Interviewer: The target is a VRR-NUC domain-containing protein from Alcaligenaceae: MRESLIEAHGLRLLTAAGQLFLKFTSPARRSVPDRIRLAPIPPEHRELVARYVSFVELKATGKKPTAAQEREHARLRALGYDVRVIDSKAGVNDYVNEVTT

The starting antibody Fv, numbered sequentially along each chain, is: VH: EVTLKESGPALVKPTQTLTLTCTFSGFSLTIRIYGVGWIRQPPGKALEWLANIRADDIKDYNPSLKNRLTISKDTSKNQVVLTMTNMDPVDTATYYCARVNNSLLDVWGQGTMVTVSS VL: DIQMTQSPSSLSASVGDRVTITCLASEDVLPVVAWYQQKPGKAPKLLIYAASQLLSGVPSRFSGSGSGTDYTLTISSLQPEDFATYYCQQYWSPPFTFGGGTKVEIK

This is the structural model for those sequences.
């Protein structure tokens, strides 16, 4: 059975279960796993998960997320994931301080 | 244990400004996934969302009431304040605050009844 | 704005009945739907989040399903403590609109 058929089967089943099964690609890092699975986080666990996992949107100074980006951010937040938008070096410094101390 | 409590006047005259305070414990607005939202319910009627404020100070307002609502937070006091201008008898309702947990209203206060009457 | 059309607006049922409440969204809400129970004089209580996820401590007779625009709350065997008003809410896109409510009454 071809890998693409195995992957499509998993995508179908996980999507039906209300989970995200997103392609995981890093151009600068080969050999990353094919997909990341994101399940809804129970409200009581969201603070804990937020200490270890964030989704970060980096923008040029003063630029805001596009409508398409806002839609994807809303989807991730609705599952309980921390999503950040940062448009400055100072904002990055603040974020790094928060997650490393 | 997460708790929220609404405080403010029980009676407001038409045209006056309503100020409601939500005081909460068991979570902090230093944690970015959290926020506080306000919801109202006229007697015998459905729930109506009013506003949310997030820990990062991002605010969302019900557009039908946007020019009347102001939401703010005091993170060190664990308080969120809602101000609603130009009150009218149709604004008579129970007002709730609730914790926003990544947009989900997962824990609610007991509510406070506000009557708008001459 | 996303409207949530909830039906029926009220229903009468007996203890032990299977009860189904539906909520129709005016557009796809990415199953970002919550269900609340509210008893008279009390604050709403969250039952279900993300359309189908049961909050810890909620009885297993409650279940949620749906996708896209169509969502359902089911009570498999109605108990005396389940007579209440039930609300759906989309929490995907502001304004975070509620359905009109379904009052479940004893027959």
């Amino acid at each position: 059975m071809r890998e693409s058929l195995i992957e499509a089967h998993g995508l179908r089943l996980l999507t039906a279960a209300g989970q995200l099964f997103l392609k995981f690609t890093s151009p600068a890092r080969r050999s990353v796993p094919d997909r990341i699975r994101l399940a809804p986080i129970p409200p009581e666990h969201r603070e804990l998960v937020a200490r270890y996992v964030s989704f970060v949107e980096l923008k040029a100074t003063g630029k805001k997320p596009t409508a398409a980006q806002e839609r994807e951010h809303a989807r991730l937040r609705a599952l309980g994931y921390d999503v950040r938008v940062i448009d400055s070096k100072a904002g990055v410094n603040d974020y790094v301080n928060e997650v490393t101390t | 244990e997460v708790t929220l409590k609404e405080s403010g006047p029980a009676l407001v005259k038409p045209t006056q400004t309503l100020t409601l305070t939500c005081t909460f414990s068991g979570f902090s607005l230093t944690i970015r996934i959290y926020g506080v939202g306000w919801i109202r319910q006229p007697p015998g009627k459905a729930l109506e969302w009013l506003a949310n404020i997030r820990a990062d100070d991002i605010k969302d307002y019900n557009p039908s009431l946007k020019n009347r609502l102001t939401i703010s937070k005091d993170t060190s006091k664990n308080q969120v304040v809602l101000t609603m201008t130009n009150m009218d008898p149709v604004d008579t309702a129970t007002y709730y605050c609730a914790r926003v947990n990544n947009s989900l209203l997962d824990v609610w206060g007991q509510g406070t009844m506000v009557t708008v009457s001459s | 704005d996303i409207q949530m059309t909830q039906s029926p607006s009220s229903l009468s049922a007996s203890v032990g009945d299977r009860v189904t409440i539906t909520c129709l969204a005016s557009e796809d809400v990415l199953p970002v739907v919550a269900w609340y129970q509210q008893k008279p004089g009390k604050a709403p209580k969250l039952l279900i989040y993300a359309a189908s996820q049961l909050l810890s401590g909620v009885p297993s007779r409650f279940s949620g399903s749906g996708s896209g625009t169509d969502y359902t709350l089911t009570i498999s065997s109605l108990q005396p403590e389940d007579f209440a008003t039930y609300y759906c809410q989309q929490y995907w896109s502001p304004p975070f609109t509620f359905g009109g409510g379904t009052k479940v009454e004893i027959k």

What does the site look like?

Designer: The structures are modelled, so every binding effect here is a prediction, not a measurement. One side presents target Pro40, Pro42 and Pro43, followed by Arg46 and Glu47. The other is an arginine-rich target helix, including Arg71, Arg75 and Arg77, that leads into a loop at Gly80 to Asp82. Heavy CDR-H3 spans both sides, while the light chain lies against the prolines and the helix.

Interviewer: Call the best design so far the parent. Is heavy L104D an upgrade over it?

Designer: Yes, it's a predicted upgrade, and this mutant becomes the parent. In CDR-H3, heavy Leu104 only grazes target Pro43 and Arg46. Aspartate forms a salt bridge with that arginine, which plausibly helps in this setting. Light Tyr49 also reaches target Ile41, while light Trp92 leaves target Ala74.

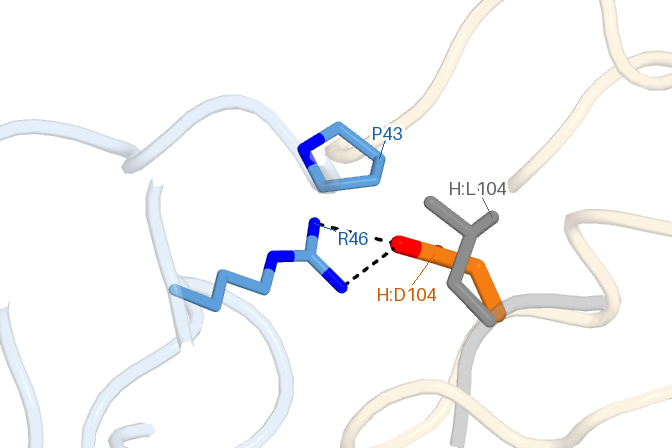
Heavy L104D near target Pro43 and Arg46, with the old side chain gray, the new one orange and target residues blue. The close-ups each come from a single predicted structure, whose polar contacts are dashed; a bond that most other predictions lack is treated as absent in the text.

Interviewer: Is binding preserved in the light Y49F mutant?

Designer: Yes, essentially preserved in the model, so the parent stays. This framework tyrosine rests against target Ile41, Pro42 and Pro43. Phenylalanine keeps those contacts and adds target Pro40, suggesting that the ring does the packing and the hydroxyl is dispensable.

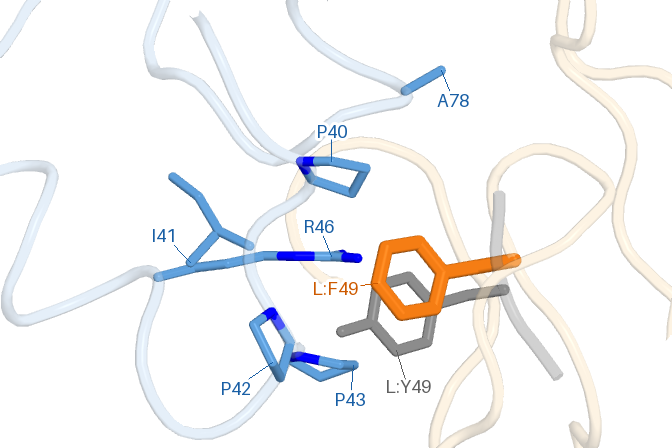
Light Y49F beside target Pro40, Ile41, Pro42 and Pro43.

Interviewer: Tell me whether heavy D106Y/light Y91I gains or loses affinity.

Designer: It loses predicted affinity and is dropped. Heavy position 106 touches target Pro43 with either side chain, but in CDR-L3, isoleucine gives up light Tyr91's contact with target Ala78. Heavy Asn102 also loses its hydrogen bond to the target Gly80 backbone. Neither substitution can be blamed alone.

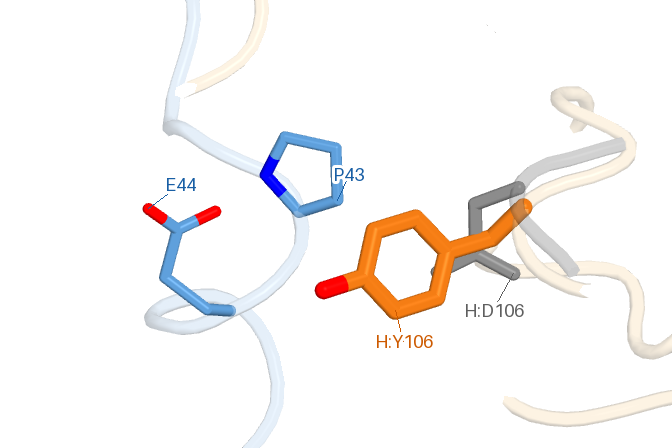
Heavy D106Y beside target Pro43 and Glu44.

Interviewer: Is the effect of heavy N102T/light S93L positive, negative or null?

Designer: Positive for computed affinity, and both substitutions carry forward. Heavy Asn102 hydrogen-bonds to the target Gly80 backbone. Threonine still nestles against target Arg77 and Gly80, but bonds to target Arg46 and the Arg77 backbone. Light Ser93 has no lasting contact, whereas leucine lies against target Arg71. Neighbouring light Trp92 gains a bond to that arginine's backbone and touches target Ala74 again. Both loops may contribute.

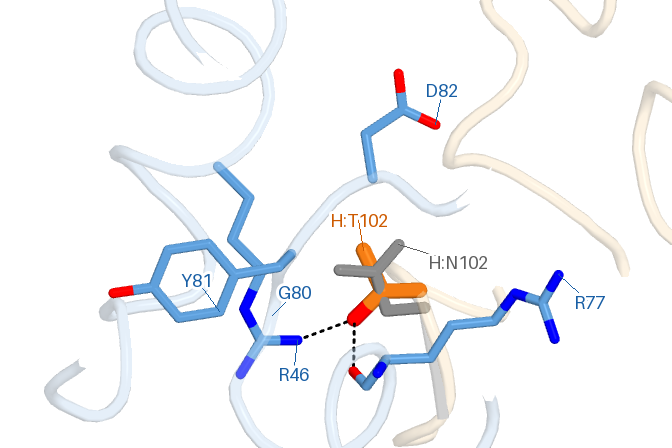
Heavy N102T among target Arg46, Arg77 and Gly80.

Interviewer: Real talk, is light P31N bad news for binding?

Designer: No, the prediction is neutral, and the parent is unchanged. Light Pro31 in CDR-L1 sits against target Gly18, which asparagine only brushes. That contact appears to contribute little.

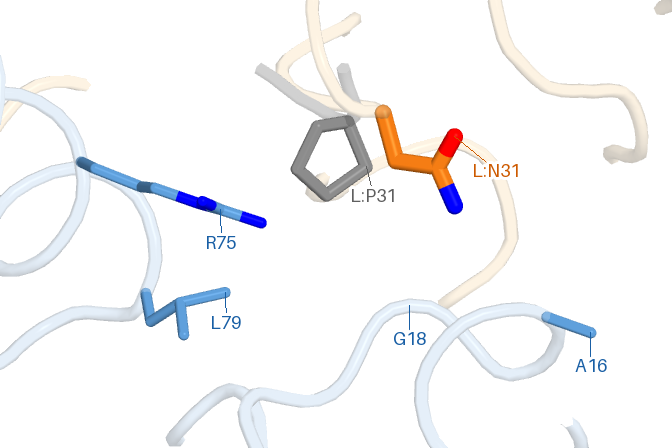
Light P31N near target Gly18 and Leu79.

Interviewer: Which direction does binding move with light Q53Y?

Designer: Upward in the model, making this mutant the parent. Light Gln53 in CDR-L2 touches target Pro40. Tyrosine keeps that contact and hydrogen-bonds to target Gln19 and the Ala17 backbone. Light Tyr49 also gains target Pro40, and heavy Ser103 gains target Ala78. An aromatic ring suits a proline surface, and its hydroxyl probably reaches polar groups that glutamine misses.

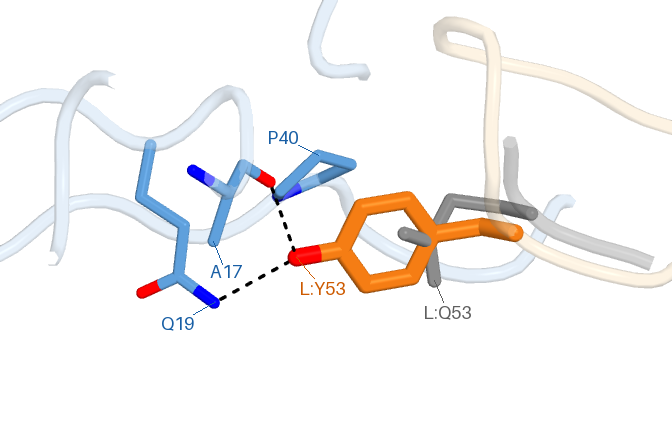
Light Q53Y with target Ala17, Gln19 and Pro40.

Interviewer: Is heavy R32K an upgrade over that parent?

Designer: No, it's a predicted sideways move and isn't kept. Heavy Arg32 in CDR-H1 lies against target Arg84, putting positive charges close together. Lysine keeps the contact without that close approach of charges, to no evident benefit.

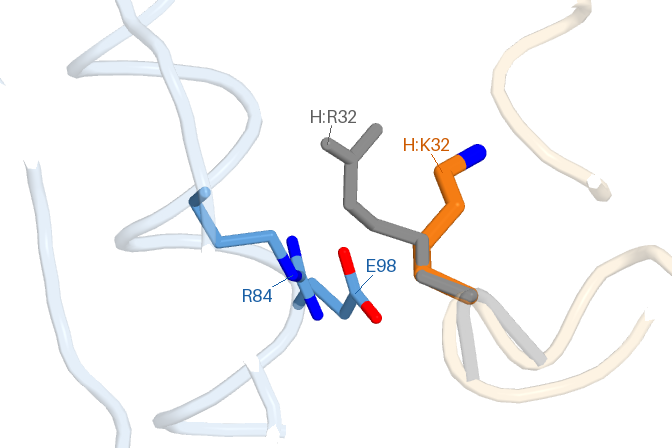
Heavy R32K near target Arg84 and Glu98.

Interviewer: Is binding preserved with heavy R32S?

Designer: Yes, predicted binding is essentially preserved, and arginine stays. Serine removes the charge and hydrogen-bonds to target Asp82 and Arg84, while heavy Ser103 loses its hold on target Ala78. Those changes may cancel, though together with lysine the result suggests a tolerant position.

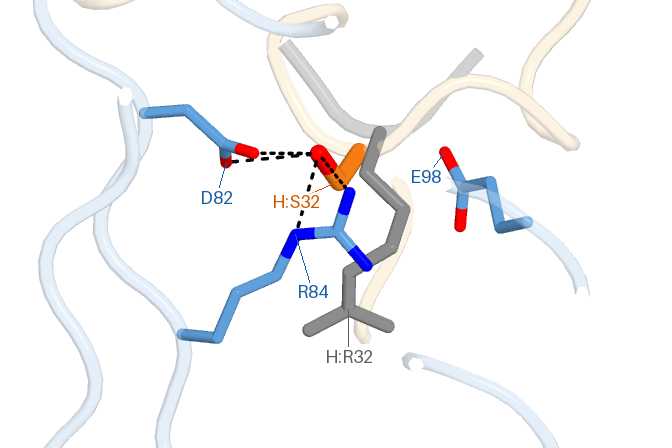
Heavy R32S with target Asp82, Arg84 and Glu98.

Interviewer: Does the heavy T102E mutant gain or lose affinity?

Designer: It loses computed affinity, so threonine stays. Glutamate forfeits the hydrogen bonds to target Arg46 and the Arg77 backbone, and brings its negative charge near target Asp82. Despite the nearby arginines, this spot seems poorly suited to a long acidic side chain. A new salt bridge from heavy Arg32 to target Asp82 doesn't rescue it.

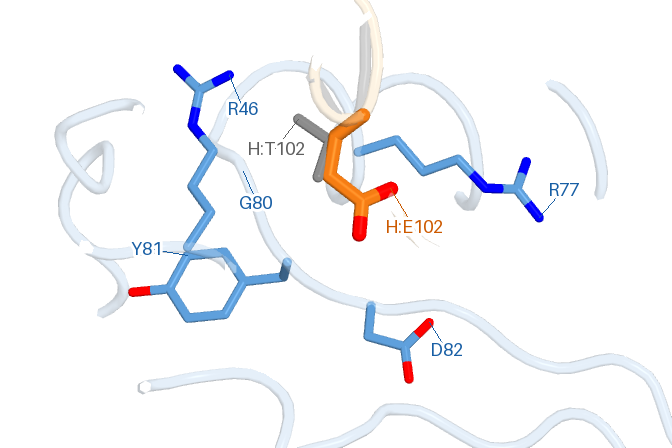
Heavy T102E among target Arg46, Arg77, Gly80 and Asp82.

Interviewer: Positive, negative or null for heavy S103K/light W92D?

Designer: Negative for predicted affinity, and neither is kept. Heavy Ser103 hydrogen-bonds to the backbone of target Arg77 and Ala78, while lysine merely touches them. Light Trp92 covers target Arg71, Ala74 and Arg75 and bonds to the Arg71 backbone. Aspartate hardly reaches that helix, despite its complementary charge. Either loss could explain the result.

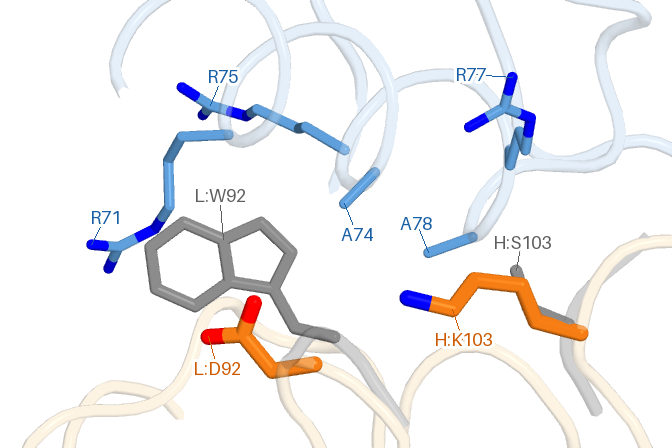
Heavy S103K/light W92D along target Arg71, Ala74, Arg75, Arg77 and Ala78.

Interviewer: Is heavy R54E bad news?

Designer: Yes, modelled binding suffers, and the parent stands. Heavy Arg54 in CDR-H2 leans on target Arg77 despite their like charges. Glutamate could in principle form a salt bridge, but makes no stable contact. The lost packing may matter more than the relieved repulsion, even with heavy Arg32 gaining contacts at target Asp82 and Val83.

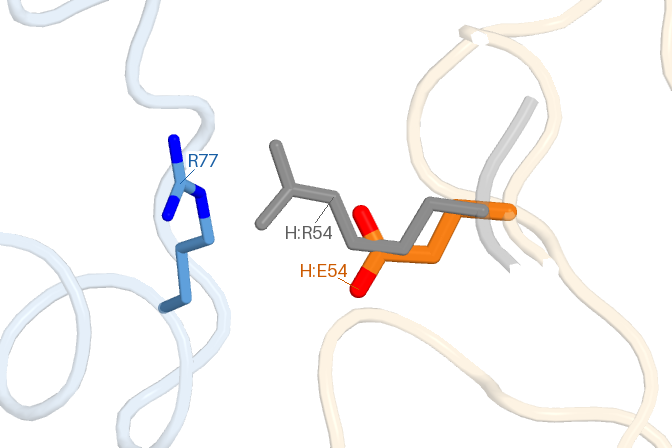
Heavy R54E near target Arg77.

Interviewer: Which way does binding move with heavy Y34I?

Designer: Downward, by prediction, so tyrosine stays. Heavy Tyr34 in CDR-H1 both touches and hydrogen-bonds to target Glu47. Isoleucine, shorter and nonpolar, does neither. Heavy Thr102 also loses its bonds to target Arg46 and Arg77, so the cost may extend into CDR-H3.

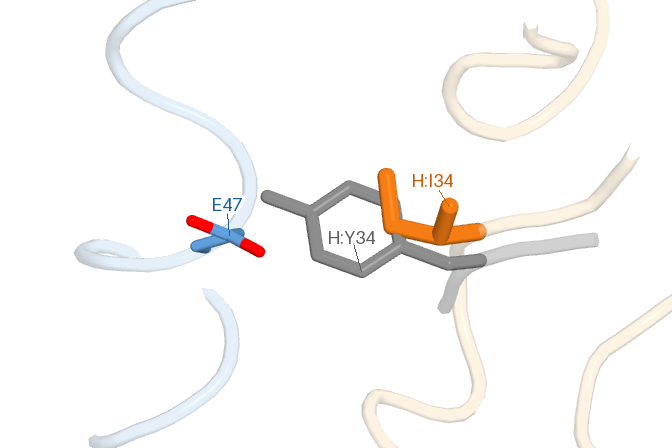
Heavy Y34I near target Glu47.

Interviewer: Is light S56R an upgrade?

Designer: No, it's a sideways move in computed binding and isn't adopted. Light Ser56 in CDR-L2 scarcely meets target Glu44. Arginine reaches it but forms no salt bridge, and the extra contact apparently adds little.

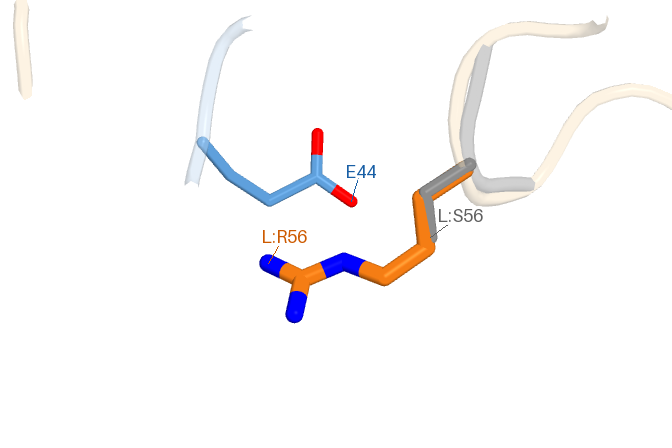
Light S56R beside target Glu44.

Interviewer: Is binding preserved in the heavy T102W mutant?

Designer: No, predicted binding is greatly reduced, and threonine stays. Tryptophan spreads over target Arg77, Gly80, Tyr81 and Asp82 but loses threonine's hydrogen bonds. Heavy Ile33 also leaves target Asp82, and heavy Arg54 and Ser103 lose interactions with target Arg77. The bulky ring probably disrupts a junction better served by a small polar residue.

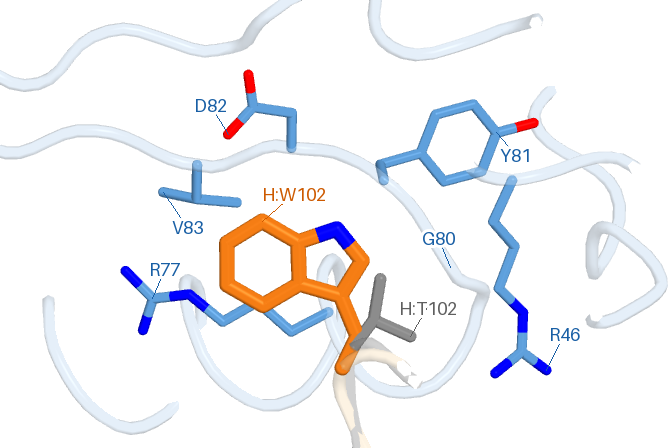
Heavy T102W among target Arg77, Gly80, Tyr81 and Asp82.

Interviewer: Tell me whether heavy S103P gains or loses affinity.

Designer: It loses affinity in the model and is set aside. Proline still touches target Ala78 but lacks serine's bonds to the target backbone. Heavy Thr102 also loses its bond to target Arg77 and its contact with Gly80, and now binds target Arg46 through its own backbone. Proline has no hydrogen-bond donor, and its rigidity may distort the loop.

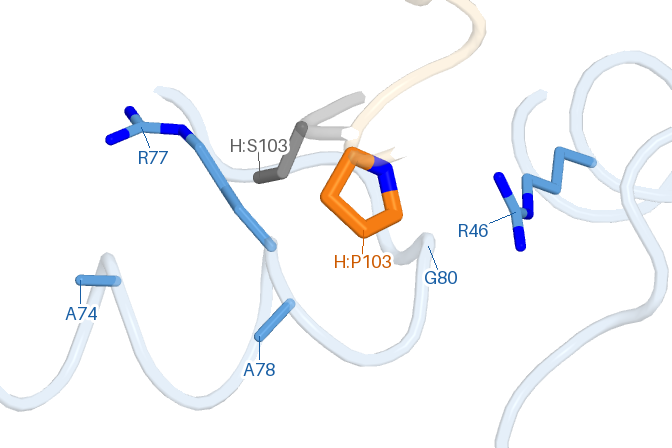
Heavy S103P near target Arg46, Arg77, Ala78 and Gly80.

Interviewer: Is the effect of heavy D104L positive, negative or null?

Designer: Positive for predicted affinity, so the starting leucine returns in the new parent. It gives up the salt bridge and only skims target Pro43 and Arg46. Heavy Thr102 and Ser103 lose bonds to the target backbone too. In exchange, the heavy Thr102 backbone bonds to target Arg46, light Glu27 forms a salt bridge with target Arg71, and light Pro31 meets target Leu79.

The local contacts don't explain the gain. Since aspartate is favored in the starting design, the preference here probably depends on the substitutions added since.

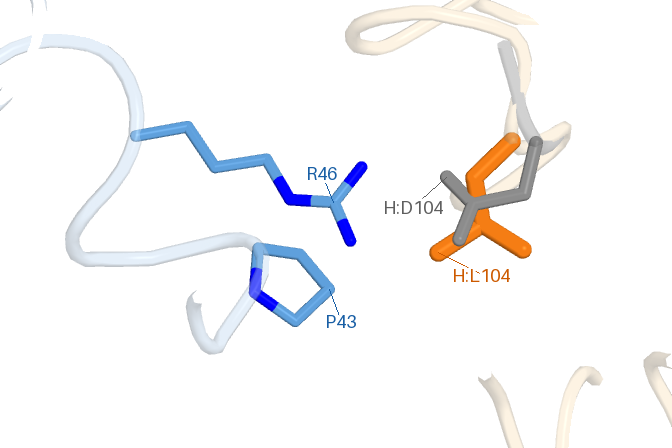
Heavy D104L near target Pro43 and Arg46.

Interviewer: Real talk, is light L30Y bad news?

Designer: No, it's neutral for modelled binding, and leucine stays. Either residue bonds to target Arg75 through the CDR-L1 backbone. Tyrosine adds packing against target Thr15 and Gly18, plus hydrogen bonds to the backbone there and at Ala16, while light Pro31 loses target Leu79. The new bonds may only repay the cost of displacing water.

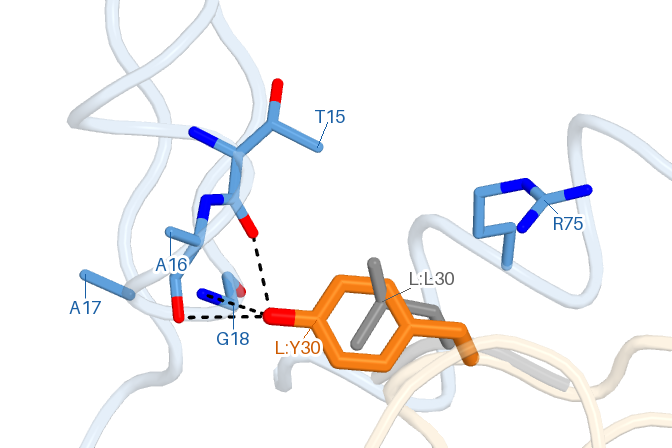
Light L30Y with target Thr15, Ala16, Gly18 and Arg75.

Interviewer: Which direction does binding move with light Y53V?

Designer: Downward in the prediction, so tyrosine is retained. Valine loses the contacts with target Ala17, Gln19 and Pro40, and light Tyr49 slips off that proline too. Like the glutamine comparison, this suggests the position rewards a large ring with a polar tip.

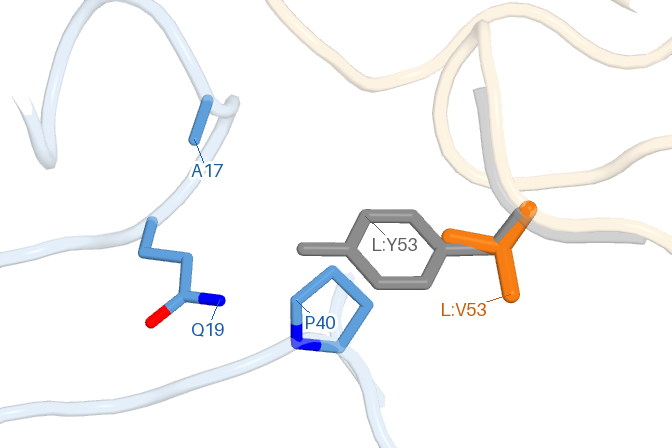
Light Y53V near target Ala17, Gln19 and Pro40.

Interviewer: Which design ranks best overall?

Designer: The one with heavy N102T/light Q53Y/light S93L relative to the start: VH: EVTLKESGPALVKPTQTLTLTCTFSGFSLTIRIYGVGWIRQPPGKALEWLANIRADDIKDYNPSLKNRLTISKDTSKNQVVLTMTNMDPVDTATYYCARVNTSLLDVWGQGTMVTVSS VL: DIQMTQSPSSLSASVGDRVTITCLASEDVLPVVAWYQQKPGKAPKLLIYAASYLLSGVPSRFSGSGSGTDYTLTISSLQPEDFATYYCQQYWLPPFTFGGGTKVEIK

Its predicted binding is far better than the starting design's, with moderate confidence in the modelled interface.

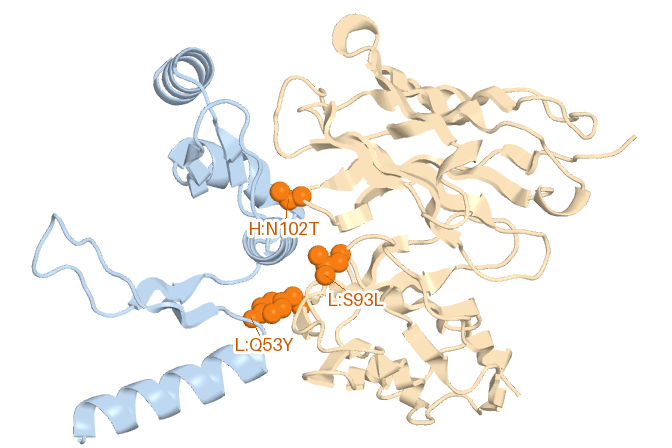
The whole final complex, with the target pale blue, the binder pale orange, and heavy Thr102, light Tyr53 and light Leu93 as orange spheres.

Interviewer: What does this target want from a binder?

Designer: The predictions favor small polar residues at heavy 102 and 103, threonine and serine, where the target's Arg77 helix ends. They favor tyrosine at light 53 to span target Ala17, Gln19 and Pro40, tyrosine at heavy 34 for target Glu47, and arginine over glutamate at heavy 54. Either tyrosine or phenylalanine at light 49 covers the target prolines. Light Tyr91, Trp92 and Leu93 supply bulk against the helix, though their support comes only from paired substitutions.

The predictions argue against glutamate and especially tryptophan at heavy 102, proline at heavy 103, and short branched replacements for heavy Tyr34 or light Tyr53. Heavy 32 and light 30, 31 and 56 tolerate the substitutions tried. Heavy 104 depends on its surroundings, with leucine favored in the final design.